Substitutions in a nanobody directed against a RelE/ParE family toxin

A helical surface that mixes leucine and tryptophan with charged and amide side chains poses a double problem: a binder must cover the nonpolar groups while leaving the polar ones with partners or access to water. The site studied here, on a type II toxin-antitoxin system RelE/ParE family toxin from Bacteroidota, was of this kind. All structures and binding outcomes described below were computed rather than measured.

Target sequence: MYKVVMLISAKHDIREAALWYNLQKKELGKKFALKVRQKINLIRKNPYSYTTRYDEVKTAVLDVFPFMIHYKVDEFDKLITIYAVLHTSHNPDMPKQRG

Starting nanobody sequence: QVQLVETGGGLVQAGGSLRLSCVASGGLRGVAAAGWFRQAPGKERDFVAGILIKTGRTYYQDSVKGRFTISRDNAKNTVYLQMNSLKPEDTAVYYCKALEEIPGREGEEEDVWGRGTLVTVSS

This is the structural model for those sequences.
Amino acid sequence: MYKVVMLISAKHDIREAALWYNLQKKELGKKFALKVRQKINLIRKNPYSYTTRYDEVKTAVLDVFPFMIHYKVDEFDKLITIYAVLHTSHNPDMPKQRG
Amino acid sequence: QVQLVETGGGLVQAGGSLRLSCVASGGLRGVAAAGWFRQAPGKERDFVAGILIKTGRTYYQDSVKGRFTISRDNAKNTVYLQMNSLKPEDTAVYYCKALEEIPGREGEEEDVWGRGTLVTVSS
Repeated sequence: MYKVVMLISAKHDIREAALWYNLQKKELGKKFALKVRQKINLIRKNPYSYTTRYDEVKTAVLDVFPFMIHYKVDEFDKLITIYAVLHTSHNPDMPKQRG
Repeated sequence: QVQLVETGGGLVQAGGSLRLSCVASGGLRGVAAAGWFRQAPGKERDFVAGILIKTGRTYYQDSVKGRFTISRDNAKNTVYLQMNSLKPEDTAVYYCKALEEIPGREGEEEDVWGRGTLVTVSS
């Protein structure tokens, strides 16, 4: 089973999006956070089943919300690193700048 | 619980400007996000603009982007909406909303609404 590490910047992405959704409608941020957790679990089970976008960064689109999880897989260490959780219309180069 | 009081509404000609103020009694400390909504007669209450209090990051409905600016002044416990290039379509009751953090419940907020202020834009 792969280990999952989330960068601080990805945690901030989730918090900001959840606040934005809660501003729109009560409890919507909680639903957003749940969908993120569910997608991360699917990534853990099948880390190579999602599209590689650039430089080994893979993206997995959330159900319901127009956001995607950007991650890399280190097969040697059995490690998944979550770099960002961004709106689908966001700049695709942002995860590279985070590291 | 924080209380929100809106001011600055009124009648203005198309092309004009207004600045709405939302004063948060009890302060903005503990407010995670705030925003402006508007409700035109016979319509649902719609999002206009929002701001994350800690970071200052802002969000806008497409129809107001470039014309409206949301900001906050933490020292005055006030959130502002600067409305420029007003159109008759902007006529509505404008409401301030805040997400107040619940002590001891990280990531949970309570909705707080103001009473609203009427903006009428005449042609």

Residues were numbered sequentially along each chain, without an antibody scheme. In the starting model, binder Ala32 lay against target Leu19, binder Leu52 against Glu16 and Leu19, and binder Leu99 against Asn22 and Leu23. Binder Phe47 and Tyr59 met target Trp20, while binder Arg57, Glu109 and Glu110 formed salt bridges with target Glu16, Arg15 and Lys26, respectively. Each design was made from the running best, initially this nanobody, and compared with it.

With E109W in place in CDR3, the binder was predicted to roughly match the running best. The glutamate had paired with target Arg15, touched Leu19 and hydrogen-bonded to Asn22. Tryptophan gave up both polar bonds and lay across Ala18, Leu19 and Asn22, while binder Asp111 reached target Lys26. The added packing may have offset the losses, and the substitution was not kept.

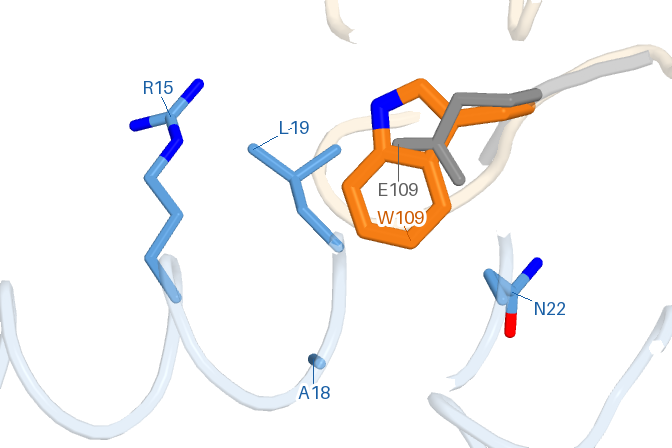
E109W is shown with target Arg15, Ala18, Leu19 and Asn22, with the old side chain in gray, the new one in orange and the target residues in blue. In every panel, a dashed line is a polar contact in that particular model; the text goes by what most predictions agree on, which may be fewer bonds.

The G50D variant, altered in CDR2, was predicted to bind far worse. Gly50 had only grazed target Leu23, and the variant could not be placed reliably on the toxin. Forcing a carboxylate against a nonpolar surface was one plausible cause.

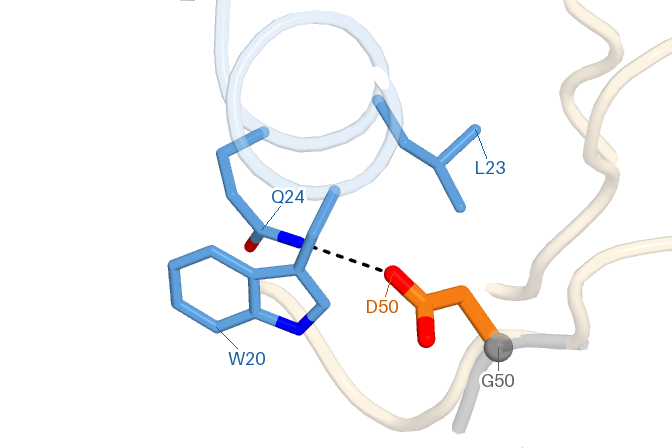
G50D is shown with target Trp20, Leu23 and Gln24.

As for L52M in CDR2, modelled binding ended up about as before. Methionine preserved the leucine's contacts with target Glu16 and Leu19 and added Trp20, and binder Arg57 settled against Glu16. A flexible nonpolar chain thus seemed acceptable, but leucine was retained.

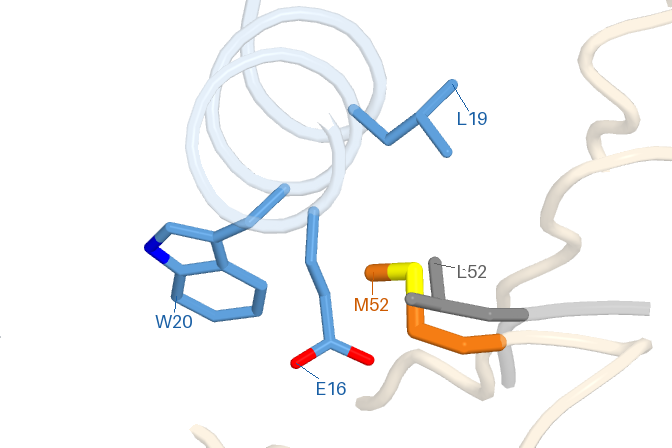
L52M is shown with target Glu16, Leu19 and Trp20.

When the binder carried L99F in CDR3, it was expected to bind far less strongly. Leu99 had rested on target Asn22 and Leu23, whereas phenylalanine yielded no trustworthy arrangement of the complex. The rigid ring may have been too large for that space.

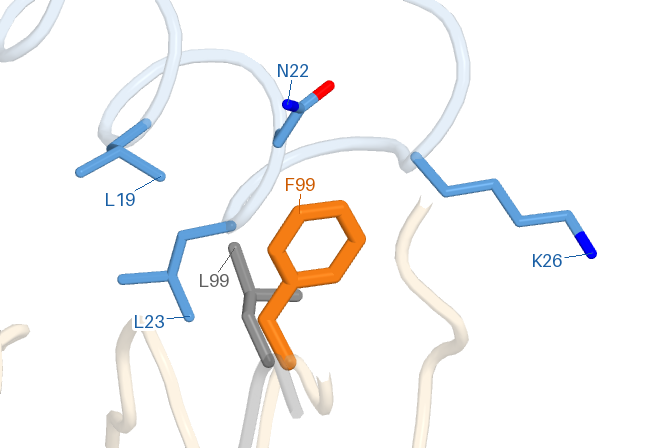
L99F is shown with target Leu19, Asn22, Leu23 and Lys26.

With Y59H in CDR2, the binder appeared in the model to be about level with the running best. Histidine lay against target Trp20 as tyrosine had, and binder Arg57 gained packing with target Glu16. Either ring apparently served, and tyrosine stayed.

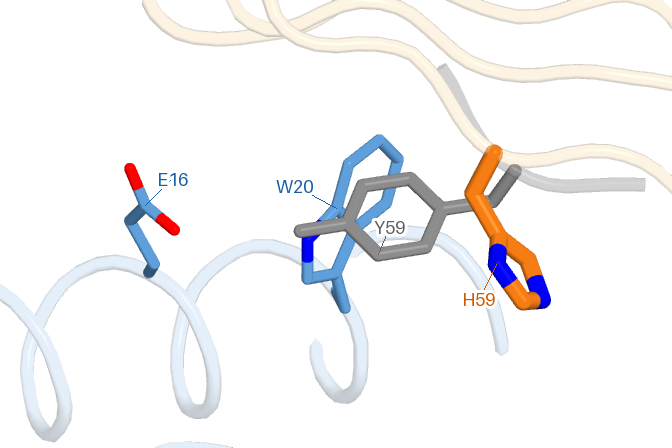
Y59H is shown with target Glu16 and Trp20.

For the L99V variant, the prediction was weaker binding. The shorter valine still reached target Leu23 but lost Asn22, and the salt bridge from binder Glu109 to target Arg15 disappeared. Together with the phenylalanine result, this suggested that position 99 depended on leucine's size and shape as well as its nonpolar character.

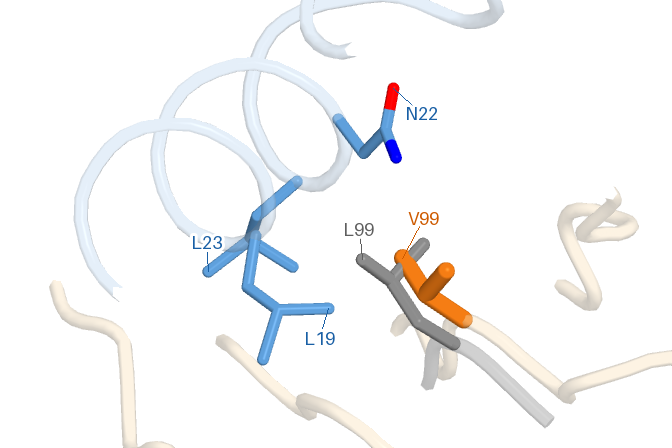
L99V is shown with target Leu19, Asn22 and Leu23.

As for T55V in CDR2 combined with E109Q, predicted binding improved. Residue 55 made only marginal contact with target Glu16 before and after. Gln109 kept the hydrogen bond to target Asn22 but lost the Arg15 salt bridge and the Leu19 contact. These contacts did not explain the gain, although removing a charge from an acidic loop might have helped. Neither substitution was tested alone, and both entered the new running best.

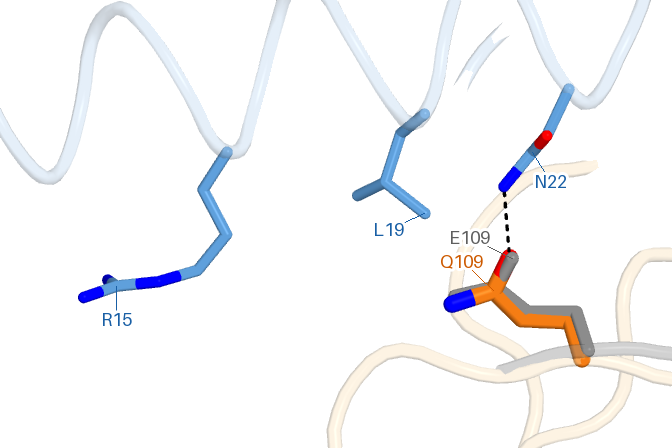
E109Q is shown with target Arg15, Leu19 and Asn22.

When G35R was introduced in CDR1, computed binding became far weaker. The glycine had sat just within reach of target Leu23, and no dependable complex emerged with arginine. There was probably little room for a long, charged side chain there.

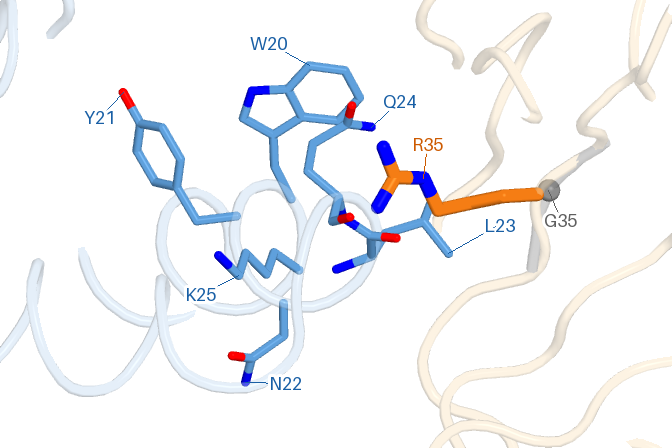
The G35R variant is laid onto the earlier design's pose, with target Trp20 through Lys25 drawn.

With K97R in CDR3, the binder was predicted to underperform the running best. Lysine had touched target Leu23 and hydrogen-bonded to its backbone. Arginine did both and added a bond to the Asn22 backbone, but binder Glu110 lost its salt bridge with target Lys26. That loss may have outweighed the extra hydrogen bond.

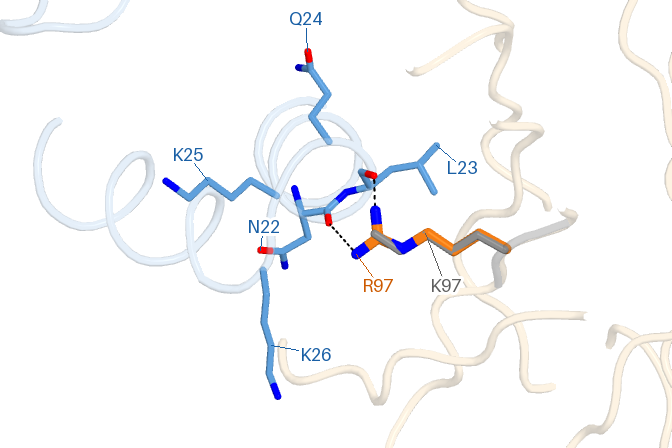
K97R is shown with target Asn22 through Lys26.

The A34T variant, changed in CDR1, bound about the same in the calculation. Alanine and threonine both merely brushed target Leu23, so the larger side chain offered no evident advantage and was not adopted.

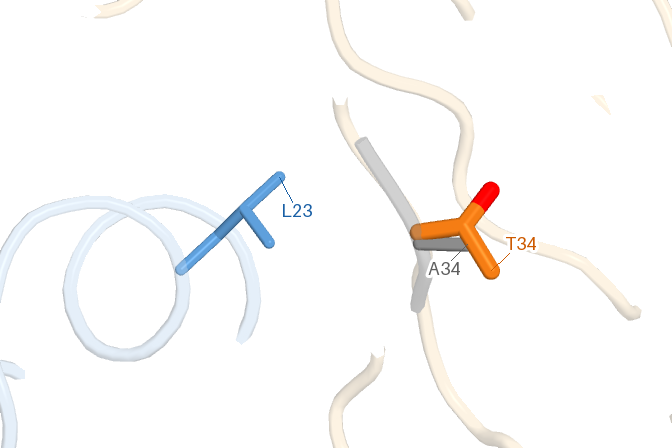
A34T is shown with target Leu23.

As for Y59R, the binder ended up with better predicted binding. Arginine took over the tyrosine's contact with target Trp20, which also gained binder Leu52 as a neighbour and lost framework Phe47. A guanidinium group beside an indole ring can make a cation-π interaction, a possible reason for the gain alongside the altered packing. Arg59 was carried forward with Val55 and Gln109.

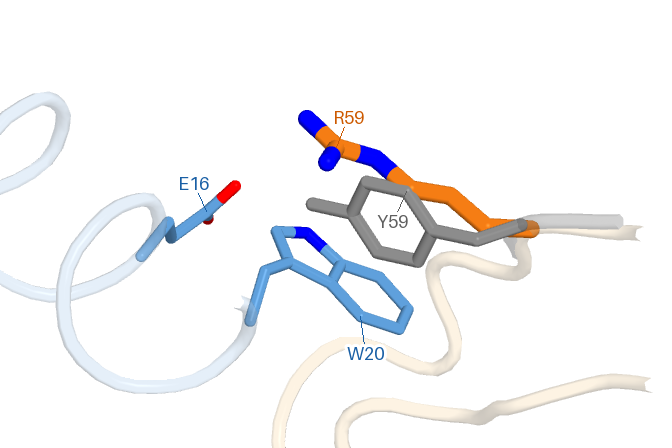
Y59R is shown with target Glu16 and Trp20.

When L52Y and R59I were made together, the binder was expected to bind far less strongly. Tyr52 retained target Glu16 and Leu19 and hydrogen-bonded to the Glu16 backbone, but lost Trp20. Ile59 still touched Trp20, now without a positive charge. A new bond from binder Lys97 to the target Asn22 backbone and a contact from binder Leu99 to target Leu19 did not compensate. This design alone could not apportion the loss.

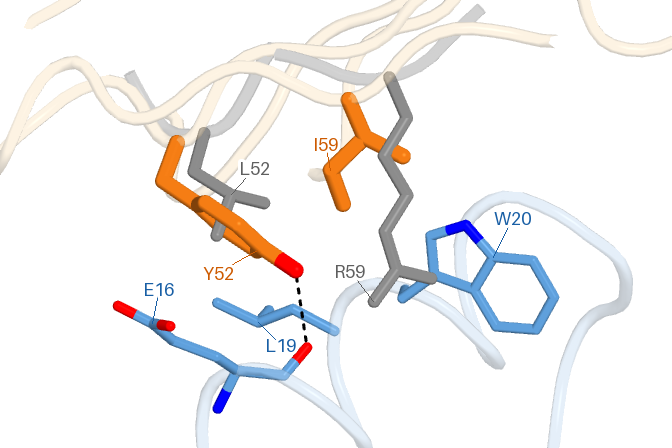
L52Y and R59I are shown with target Glu16, Leu19 and Trp20.

With R59H in place, the modelled binder fell short of the running best. Both residues lay against target Trp20, so contact alone did not distinguish them. Histidine is mostly neutral and had earlier matched tyrosine, which suggested that arginine's charge or reach mattered.

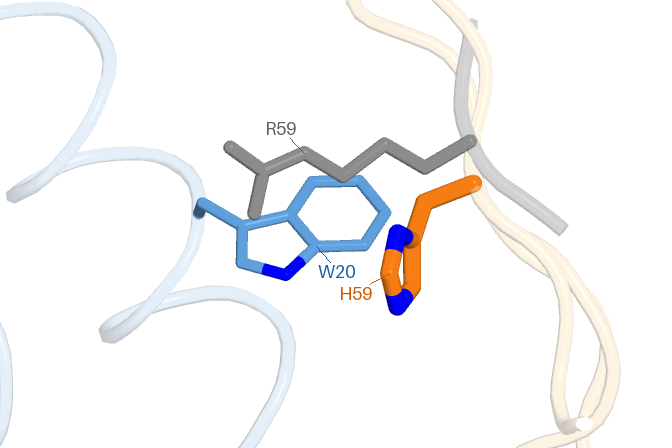
R59H is shown with target Trp20.

The variant carrying L52Y alone was predicted to bind far worse. Tyrosine again kept target Glu16 and Leu19 while exchanging the Trp20 contact for a bond to the Glu16 backbone, and binder Arg57 gained packing with Glu16. This substitution therefore sufficed for a large loss, perhaps because a rigid ring fitted poorly where leucine and methionine had been accommodated.

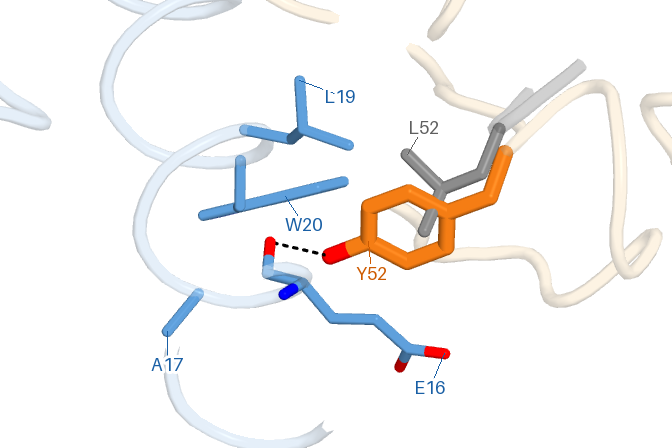
L52Y is shown with target Glu16, Ala17, Leu19 and Trp20.

As for G50V together with R59K, computed binding ended up far weaker. Valine pressed against target Trp20 and Leu23, which glycine had scarcely reached, and Lys59 remained on Trp20. Binder Phe47 gained contact with target Leu23 and binder Arg57 with Glu16, but binder Leu52 lost Trp20. The added bulk may have disturbed the fit, although the lysine could also have contributed.

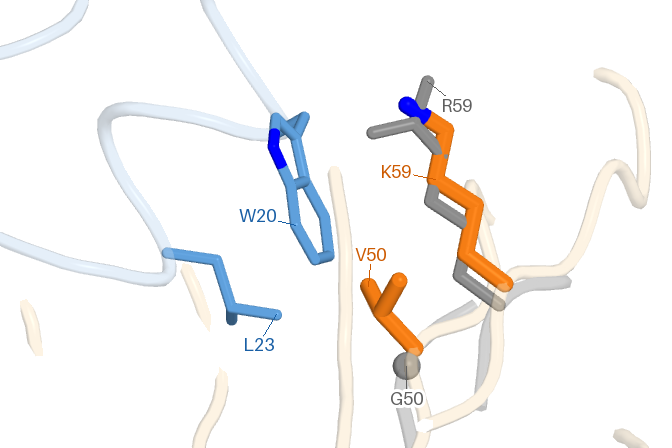
G50V and R59K are shown with target Trp20 and Leu23.

When G50V was made alone, the binder was expected to bind less strongly. Valine lay against target Leu23, and the same changes at binder Phe47, Arg57 and Leu52 recurred. As with aspartate, a side chain at position 50 seemed to obstruct close approach. The loss was milder than for the pair, implying that lysine had not fully replaced arginine at position 59, at least alongside Val50.

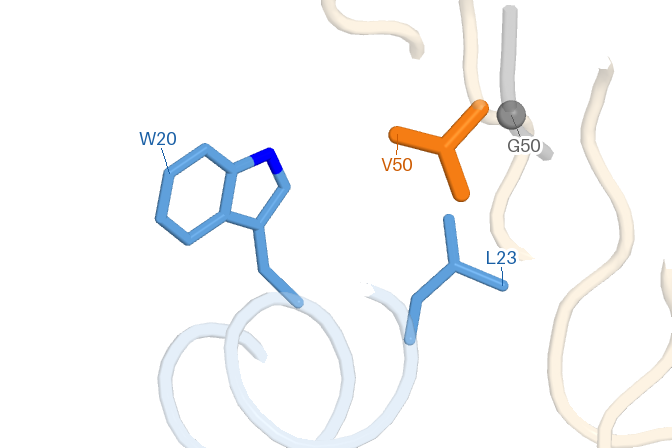
G50V is shown with target Trp20 and Leu23.

With G107Y in CDR3, the binder was predicted to outbind the running best. Glycine had only skimmed target Asn22, whereas tyrosine nestled against Ile14, Ala18 and Ala33 and hydrogen-bonded to Asn22 through its backbone. Binder Glu106 gained a backbone hydrogen bond to target Arg15, although binder Glu108 approached the like-charged target Glu27. Covering another nonpolar patch probably helped outweigh that repulsion, and the substitution was kept.

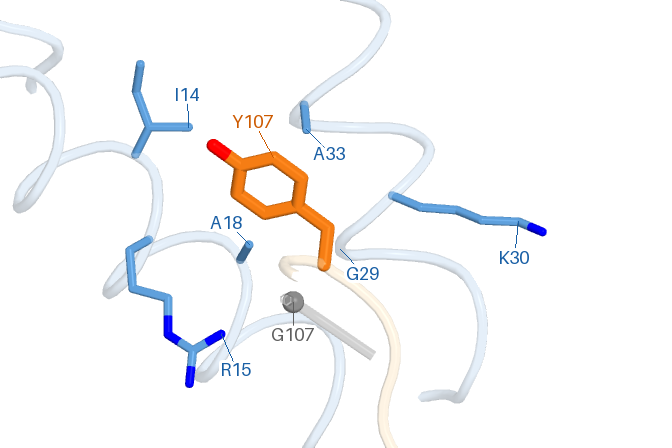
G107Y is shown with target Ile14, Arg15, Ala18, Gly29, Lys30 and Ala33.

The best design overall combined T55V, Y59R, G107Y and E109Q. It was predicted to bind far better than the starting nanobody, and its interface was modelled with confidence.

Final nanobody sequence: QVQLVETGGGLVQAGGSLRLSCVASGGLRGVAAAGWFRQAPGKERDFVAGILIKVGRTRYQDSVKGRFTISRDNAKNTVYLQMNSLKPEDTAVYYCKALEEIPGREYEQEDVWGRGTLVTVSS

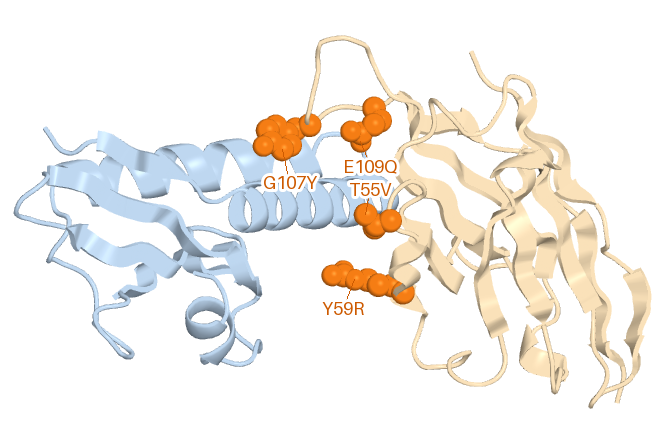
The whole final complex is shown with the target in pale blue, the binder in pale orange and the side chains that differ from the start as orange spheres.

Taken together, the predictions favoured a close fit over target Leu19, Trp20 and Leu23, supplied by binder Ala32, Phe37, Leu52 and Leu99. They preferred arginine at binder position 59 beside Trp20, and tyrosine over glycine at 107 to cover target Ile14, Ala18 and Ala33. Around this core, binder Lys97 and Gln109 hydrogen-bonded to the target Leu23 backbone and Asn22, while binder Arg57, Glu101, Glu108 and Glu110 paired with target Glu16, Arg15, Lys30 and Lys26, respectively. The predictions disfavoured aromatic rings at binder positions 52 and 99, a shorter chain at 99, arginine at 97, and every replacement tried for Gly35 and Gly50. They thus favoured leaving the space around target Leu23 uncrowded and extending the interface through CDR3.